Reading a minibinder's interface with a bacterial CIA30 domain

The binder covers a surface made mostly of loops, where exposed hydrophobic side chains lie among charged ones. That surface belongs to a bacterial NADH:ubiquinone oxidoreductase intermediate-associated protein 30 (CIA30) domain-containing protein. All structures and binding effects here are computed predictions, not laboratory measurements.

Target sequence: MEAKAVYDFSENASLRNWRVIDDGVMGGISQGSLRINFEGHGVFSGYVSLENYGGFSSIRYNTKPINVSGYDYISIRVYGDNKDYQLRIKSDYYDKHVYSKSFFVKNEWQEISIPLGQMKPQFRGRMLRMKNFNDKSIVEIGILIGNKVEENFTLFIDSISLK

Starting binder, 84 residues: EKETFELKVGEDTADLIVVYDKKTKKYTVTLFDDENNVERTIKAESIKIEVSEDGKLTIETTYKYNGKLKTIKNTFDKDGIYIN

Each mutant carries substitutions in the binder and is compared with the template, the best design so far.

Q: Do leucine 16 to alanine and asparagine 37 to valine make the association less stable?

A: Yes, it is predicted to be less stable, and no reliable pose emerges. The binder's Leu16 rests on the target's Met26, while its Asn37 hydrogen-bonds to the target's Lys96 and Arg124 backbones. Alanine is shorter and valine's side chain cannot hydrogen-bond, so either could be responsible.

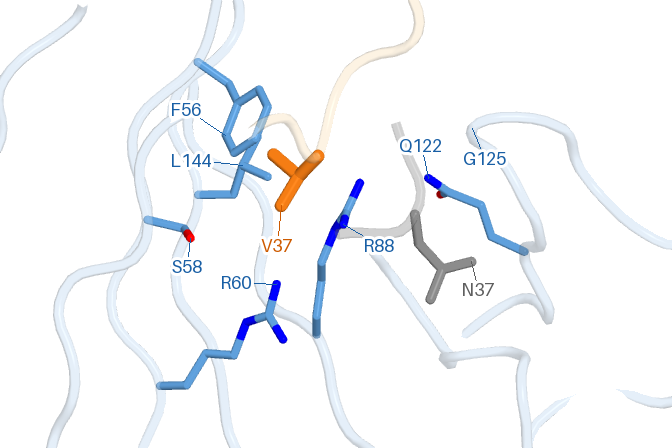
Asparagine 37 to valine near the target's Arg88, Gln122 and Gly125, with the old side chain gray, the new one orange and target residues blue. The close-ups each come from a single predicted structure, whose polar contacts are dashed; some don't hold up in repeat predictions, and the text doesn't count them.

Q: Does the binder bind better with glutamate 35 to asparagine and tyrosine 65 to histidine?

A: No, predicted binding is worse, and the pose is uncertain. The binder's Glu35 bonds to the target's Arg60 through its backbone. Its Tyr65 lies against the target's Glu51 and Glu150, hydrogen-bonding to the latter, a reach histidine may lack.

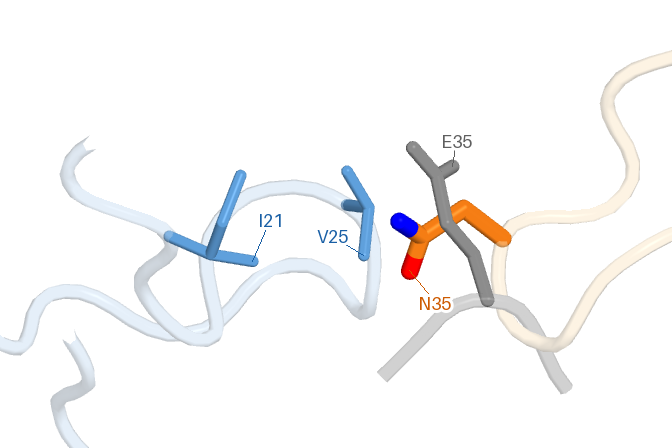
Glutamate 35 to asparagine near the target's Ile21 and Val25.

Q: Are asparagine 36 to glutamate and isoleucine 49 to leucine likely to strengthen binding?

A: Yes, that is the prediction, and both enter the template. In this binder loop, Glu36 keeps asparagine's contact with the target's Phe56, adds Asp23 and Val25, and hydrogen-bonds to the Val25 backbone, though the Arg88 bond goes. Position 49 makes no lasting contact, but its contribution cannot be separated.

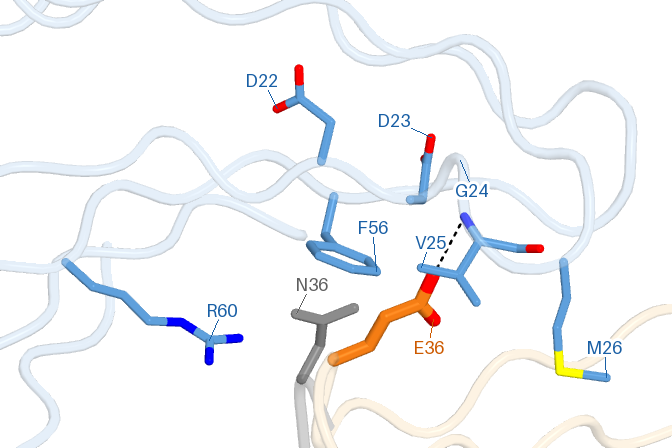
Asparagine 36 to glutamate near the target's Asp23, Val25, Phe56 and Arg60.

Q: Do tyrosine 65 to alanine and lysine 70 to leucine improve binding, or are they a liability?

A: They are a large predicted liability, leaving no dependable pose. Both original side chains meet the target's Glu51, the lysine through a salt bridge. Removing ring and charge together probably leaves that acidic patch without a partner.

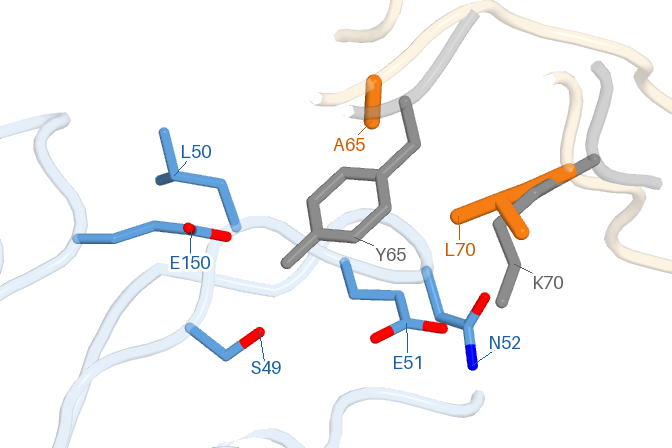
Tyrosine 65 to alanine and lysine 70 to leucine near the target's Glu51 and Glu150.

Q: True or false: arginine 40 to valine with tyrosine 65 to glutamine would boost affinity.

A: False; predicted affinity falls sharply, and the binder cannot be placed reliably. Its Arg40, on the fourth strand, hydrogen-bonds to the target's Asp23 and Tyr53 backbones and touches Met26 and Phe56. Valine cannot span that distance, and glutamine lacks tyrosine's ring.

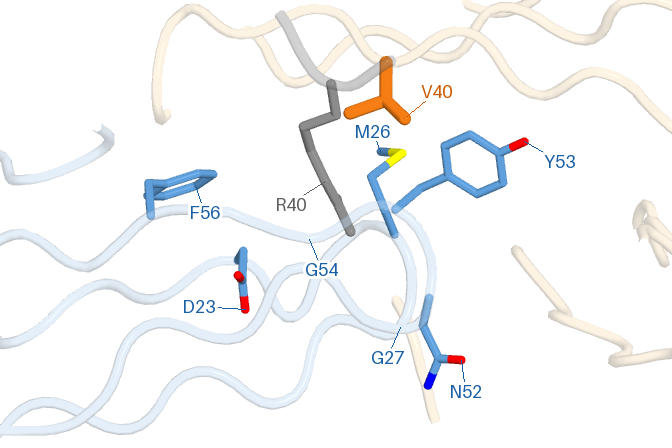
Arginine 40 to valine near the target's Asp23, Met26, Tyr53 and Phe56.

Q: Would aspartate 34 to isoleucine with tyrosine 65 to serine give a stronger or weaker binder?

A: Much weaker, by prediction, with no trustworthy pose. The binder's Asp34 forms salt bridges with the target's Lys96 and Arg124, which isoleucine cannot do. Serine keeps a hydroxyl at 65, but probably too far from the target's Glu150.

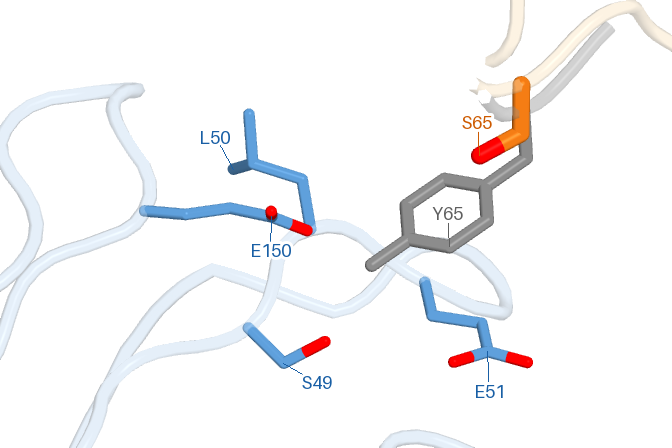
Tyrosine 65 to serine near the target's Glu51 and Glu150.

Q: Do glutamate 39 to lysine and tyrosine 65 to leucine destabilize the association?

A: Yes, computed stability drops, and the pose is unresolved. The binder's Glu39 pairs backbone to backbone with the target's Arg124, in a basic loop that may repel lysine. Leucine cannot hydrogen-bond to the target's Glu150 as tyrosine does.

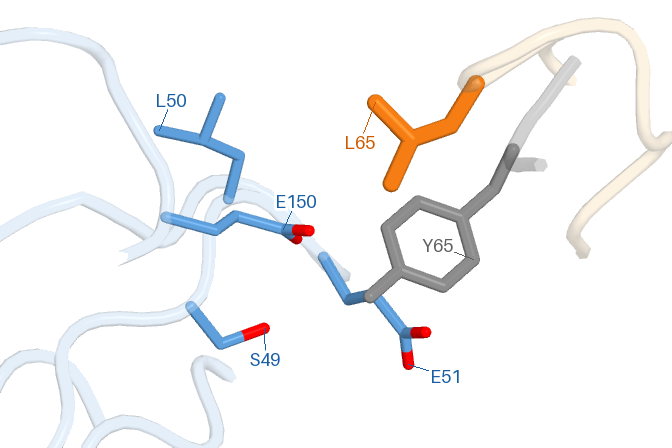
Tyrosine 65 to leucine near the target's Glu51 and Glu150.

Q: Is binding better with isoleucine 42 to leucine and tyrosine 82 to tryptophan?

A: Yes, it is modelled as better, and both join the template. Leu42 lies against the target's Tyr53 as isoleucine does. In a binder loop, Trp82 covers the target's Val25 as well as Met26, so its broader ring plausibly buries more hydrophobic surface.

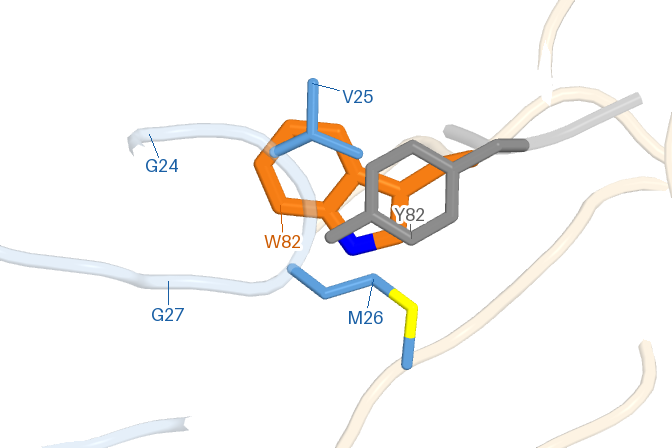
Tyrosine 82 to tryptophan near the target's Val25 and Met26.

Q: Are leucine 42 to phenylalanine and tyrosine 65 to isoleucine likely to strengthen binding?

A: No, they are expected to weaken it greatly, and no convincing pose is found. Phenylalanine may crowd the target's Tyr53, while isoleucine offers no polar group to the target's Glu150.

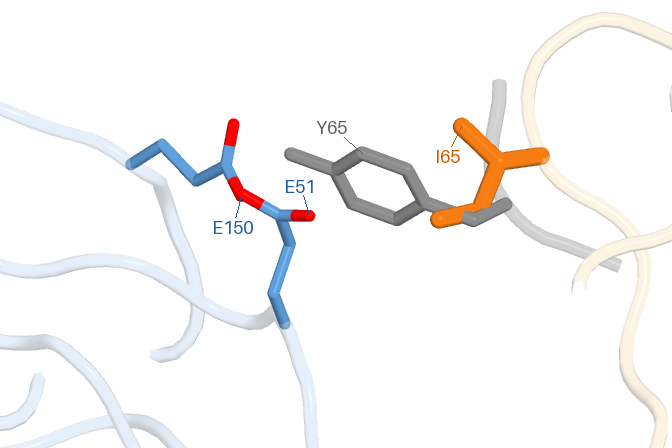
Tyrosine 65 to isoleucine near the target's Glu51 and Glu150.

Q: Are glutamate 36 to asparagine and glutamate 39 to aspartate an improvement or a liability?

A: They improve predicted binding and enter the template. The binder's Asn36 leaves the target's Val25 but regains its original bonds to Arg60 and Arg88. Its Asp39 moves from simply touching the target's basic loop to bonding with the Arg124 backbone and forming a salt bridge with Arg126. Both residues at 36 have now accompanied a gain, so context may matter.

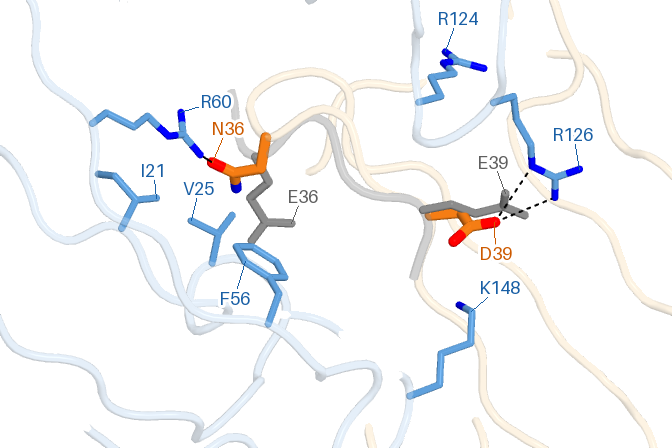
Glutamate 36 to asparagine and glutamate 39 to aspartate near the target's Phe56, Arg60, Arg124 and Arg126.

Q: True or false: asparagine 36 to leucine with lysine 70 to arginine would raise affinity.

A: False; computed affinity drops steeply. The binder's Leu36 touches the target's Ile21 and Phe56 but loses the hydrogen bond to Arg60, suggesting this site prefers a polar side chain. Its Arg70 keeps the salt bridge to the target's Glu51, yet may share the blame.

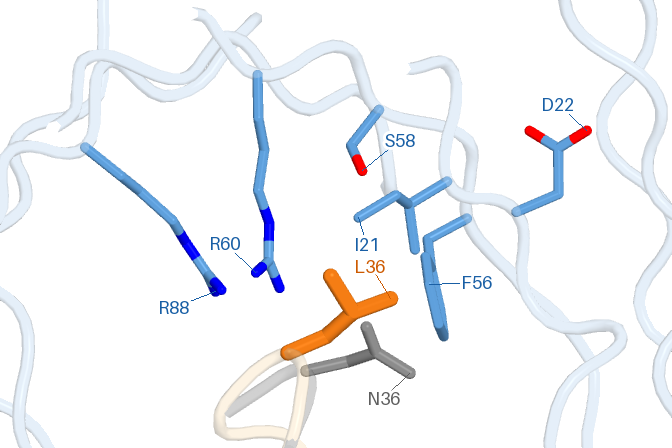
Asparagine 36 to leucine near the target's Ile21, Phe56 and Arg60.

Q: Would you call the binder stronger or weaker after arginine 40 to tryptophan and phenylalanine 76 to methionine?

A: Far weaker, as modelled. The binder's Trp40 lies along the target's Tyr53 to Phe56 but loses arginine's hydrogen bonds to the target backbone, and bulk seems a poor replacement. Met76 gives up phenylalanine's faint contact with the target's Met26.

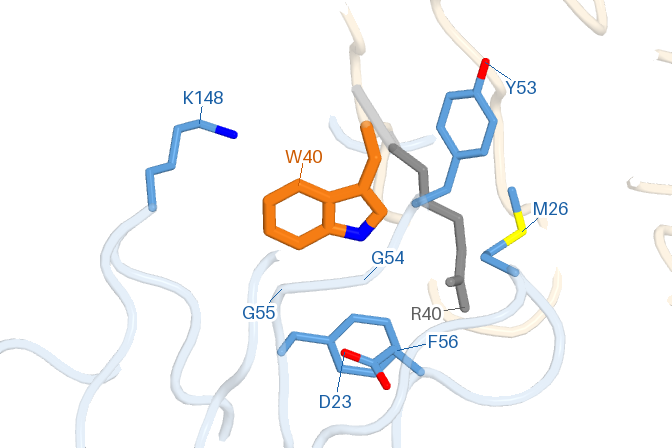
Arginine 40 to tryptophan near the target's Asp23, Tyr53 and Phe56.

Q: Do lysine 26 to leucine and aspartate 39 to glutamate make the association less stable?

A: No, it is predicted to become more stable, and the template takes both. Binder position 26 has no lasting target contact, and Glu39 keeps aspartate's bonds to the target's Arg124 and Arg126, so these contacts do not explain the gain. Elsewhere, the binder's Arg40 adds a hydrogen bond to the target's Val25 backbone, and its Tyr65 adds one to Glu51.

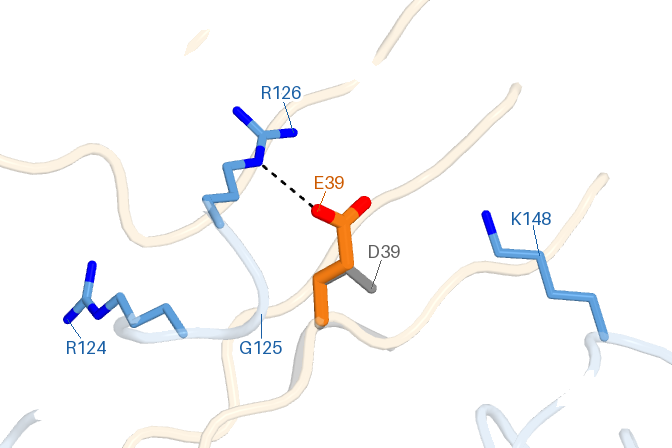
Aspartate 39 to glutamate near the target's Arg124 and Arg126.

Q: Does the binder bind better with leucine 42 to lysine and tyrosine 65 to arginine?

A: No, worse in the prediction. The binder's Lys42 still touches the target's Tyr53 and bonds to the Leu50 and Asn52 backbones, while its Arg65 forms salt bridges with the target's Glu51 and Glu150. The contacts look favorable, but burying two flexible, charged side chains may cost more than it returns.

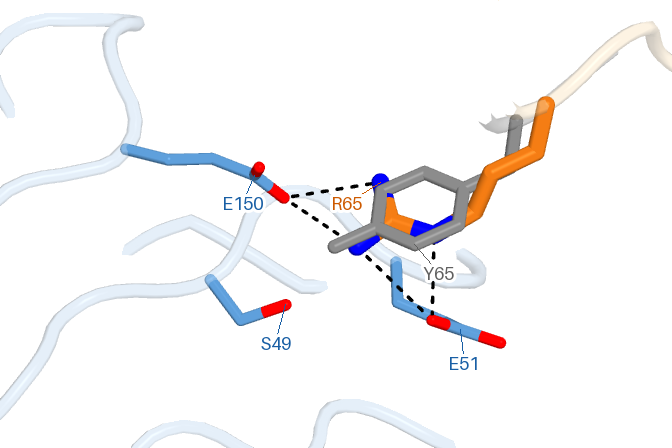
Tyrosine 65 to arginine near the target's Glu51 and Glu150.

Q: Are threonine 13 to alanine and asparagine 74 to tyrosine likely to strengthen binding?

A: No, much weaker binding is predicted. Binder position 13 only grazes the target's Arg124 either way. Tyr74 turns light contact with the target's Met26 and Tyr53 into packing and bonds to the Met26 and Asn52 backbones, while the binder's Asp33 loses Met26. Crowding is possible, but the contacts offer no clear explanation.

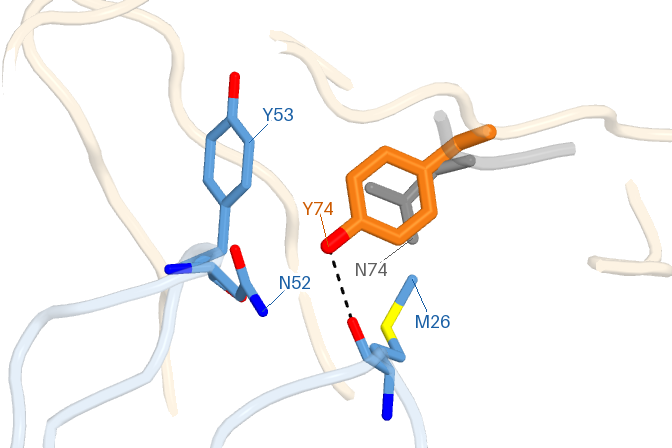
Asparagine 74 to tyrosine near the target's Met26, Asn52 and Tyr53.

Q: Do lysine 70 to arginine and tryptophan 82 to methionine help binding, or are they a liability?

A: They are a major predicted liability. The binder's Met82 loses the target's Val25 and only brushes Met26, which supports the case for a broad ring. Its Arg70 keeps the salt bridge to the target's Glu51, though it appears in both this setback and an earlier one.

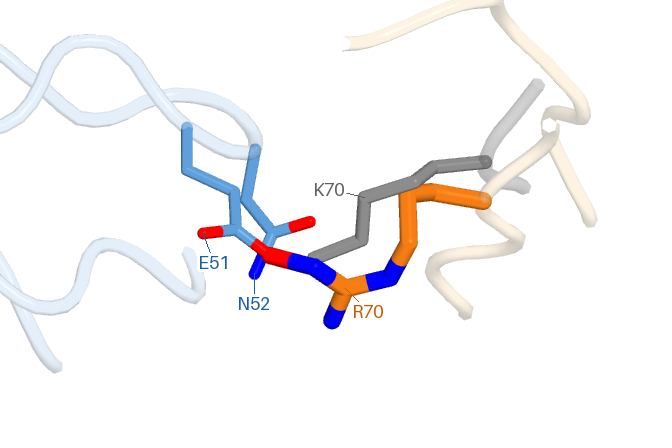
Lysine 70 to arginine near the target's Glu51 and Asn52.

Q: True or false: aspartate 34 to lysine with asparagine 37 to lysine would boost affinity.

A: False; expected affinity goes far down, with no credible pose. The binder's Asp34 pairs with the target's Arg124, and its Asn37 nestles against the target's Val98 and Phe123 amid hydrogen bonds. Two lysines probably disrupt that fit and repel the basic surroundings.

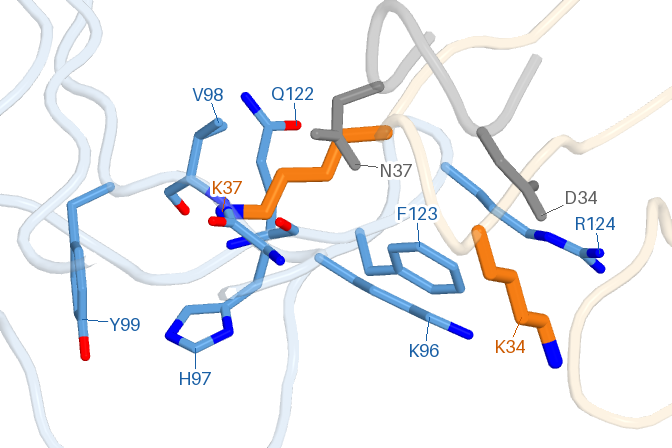
Aspartate 34 to lysine and asparagine 37 to lysine near the target's Lys96, Val98, Phe123 and Arg124.

The best design is the template last updated with Leu26 and Glu39. It has a confidently modelled interface and is predicted to bind far better than the start. Positions 36 and 39 have returned to their original residues, leaving lysine 26 to leucine, isoleucine 42 to leucine, isoleucine 49 to leucine and tyrosine 82 to tryptophan.

Final binder: EKETFELKVGEDTADLIVVYDKKTKLYTVTLFDDENNVERTLKAESIKLEVSEDGKLTIETTYKYNGKLKTIKNTFDKDGIWIN

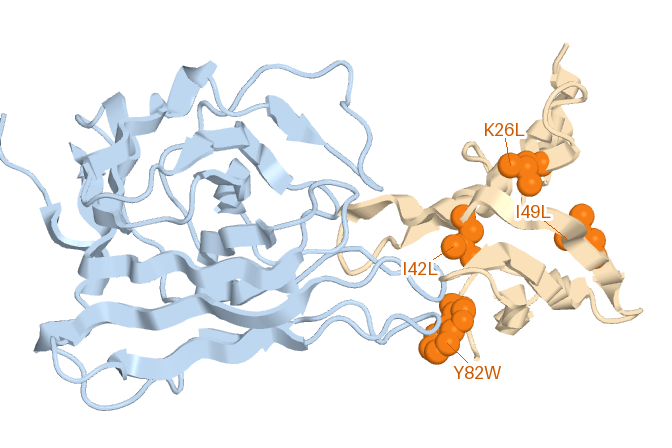
The final complex, with the target pale blue, the binder pale orange and side chains that differ from the start as orange spheres.

Because substitutions come in pairs, preferences at single positions are inferences. Facing the target's Arg60, Arg124 and Arg126, the predictions favor acids at binder positions 34 and 39, a hydrogen-bonding residue at 36 and asparagine at 37. Around the target's Val25, Met26 and Tyr53, they favor tryptophan at 82, leucine at 42 and arginine at 40 to reach the backbone. Against the target's Glu51 and Glu150, they favor lysine at 70 and tyrosine at 65, where every mutant replacing it fares worse. They disfavor lysines facing the basic loop, hydrophobic replacements for the polar anchors, and a bulky ring at 74.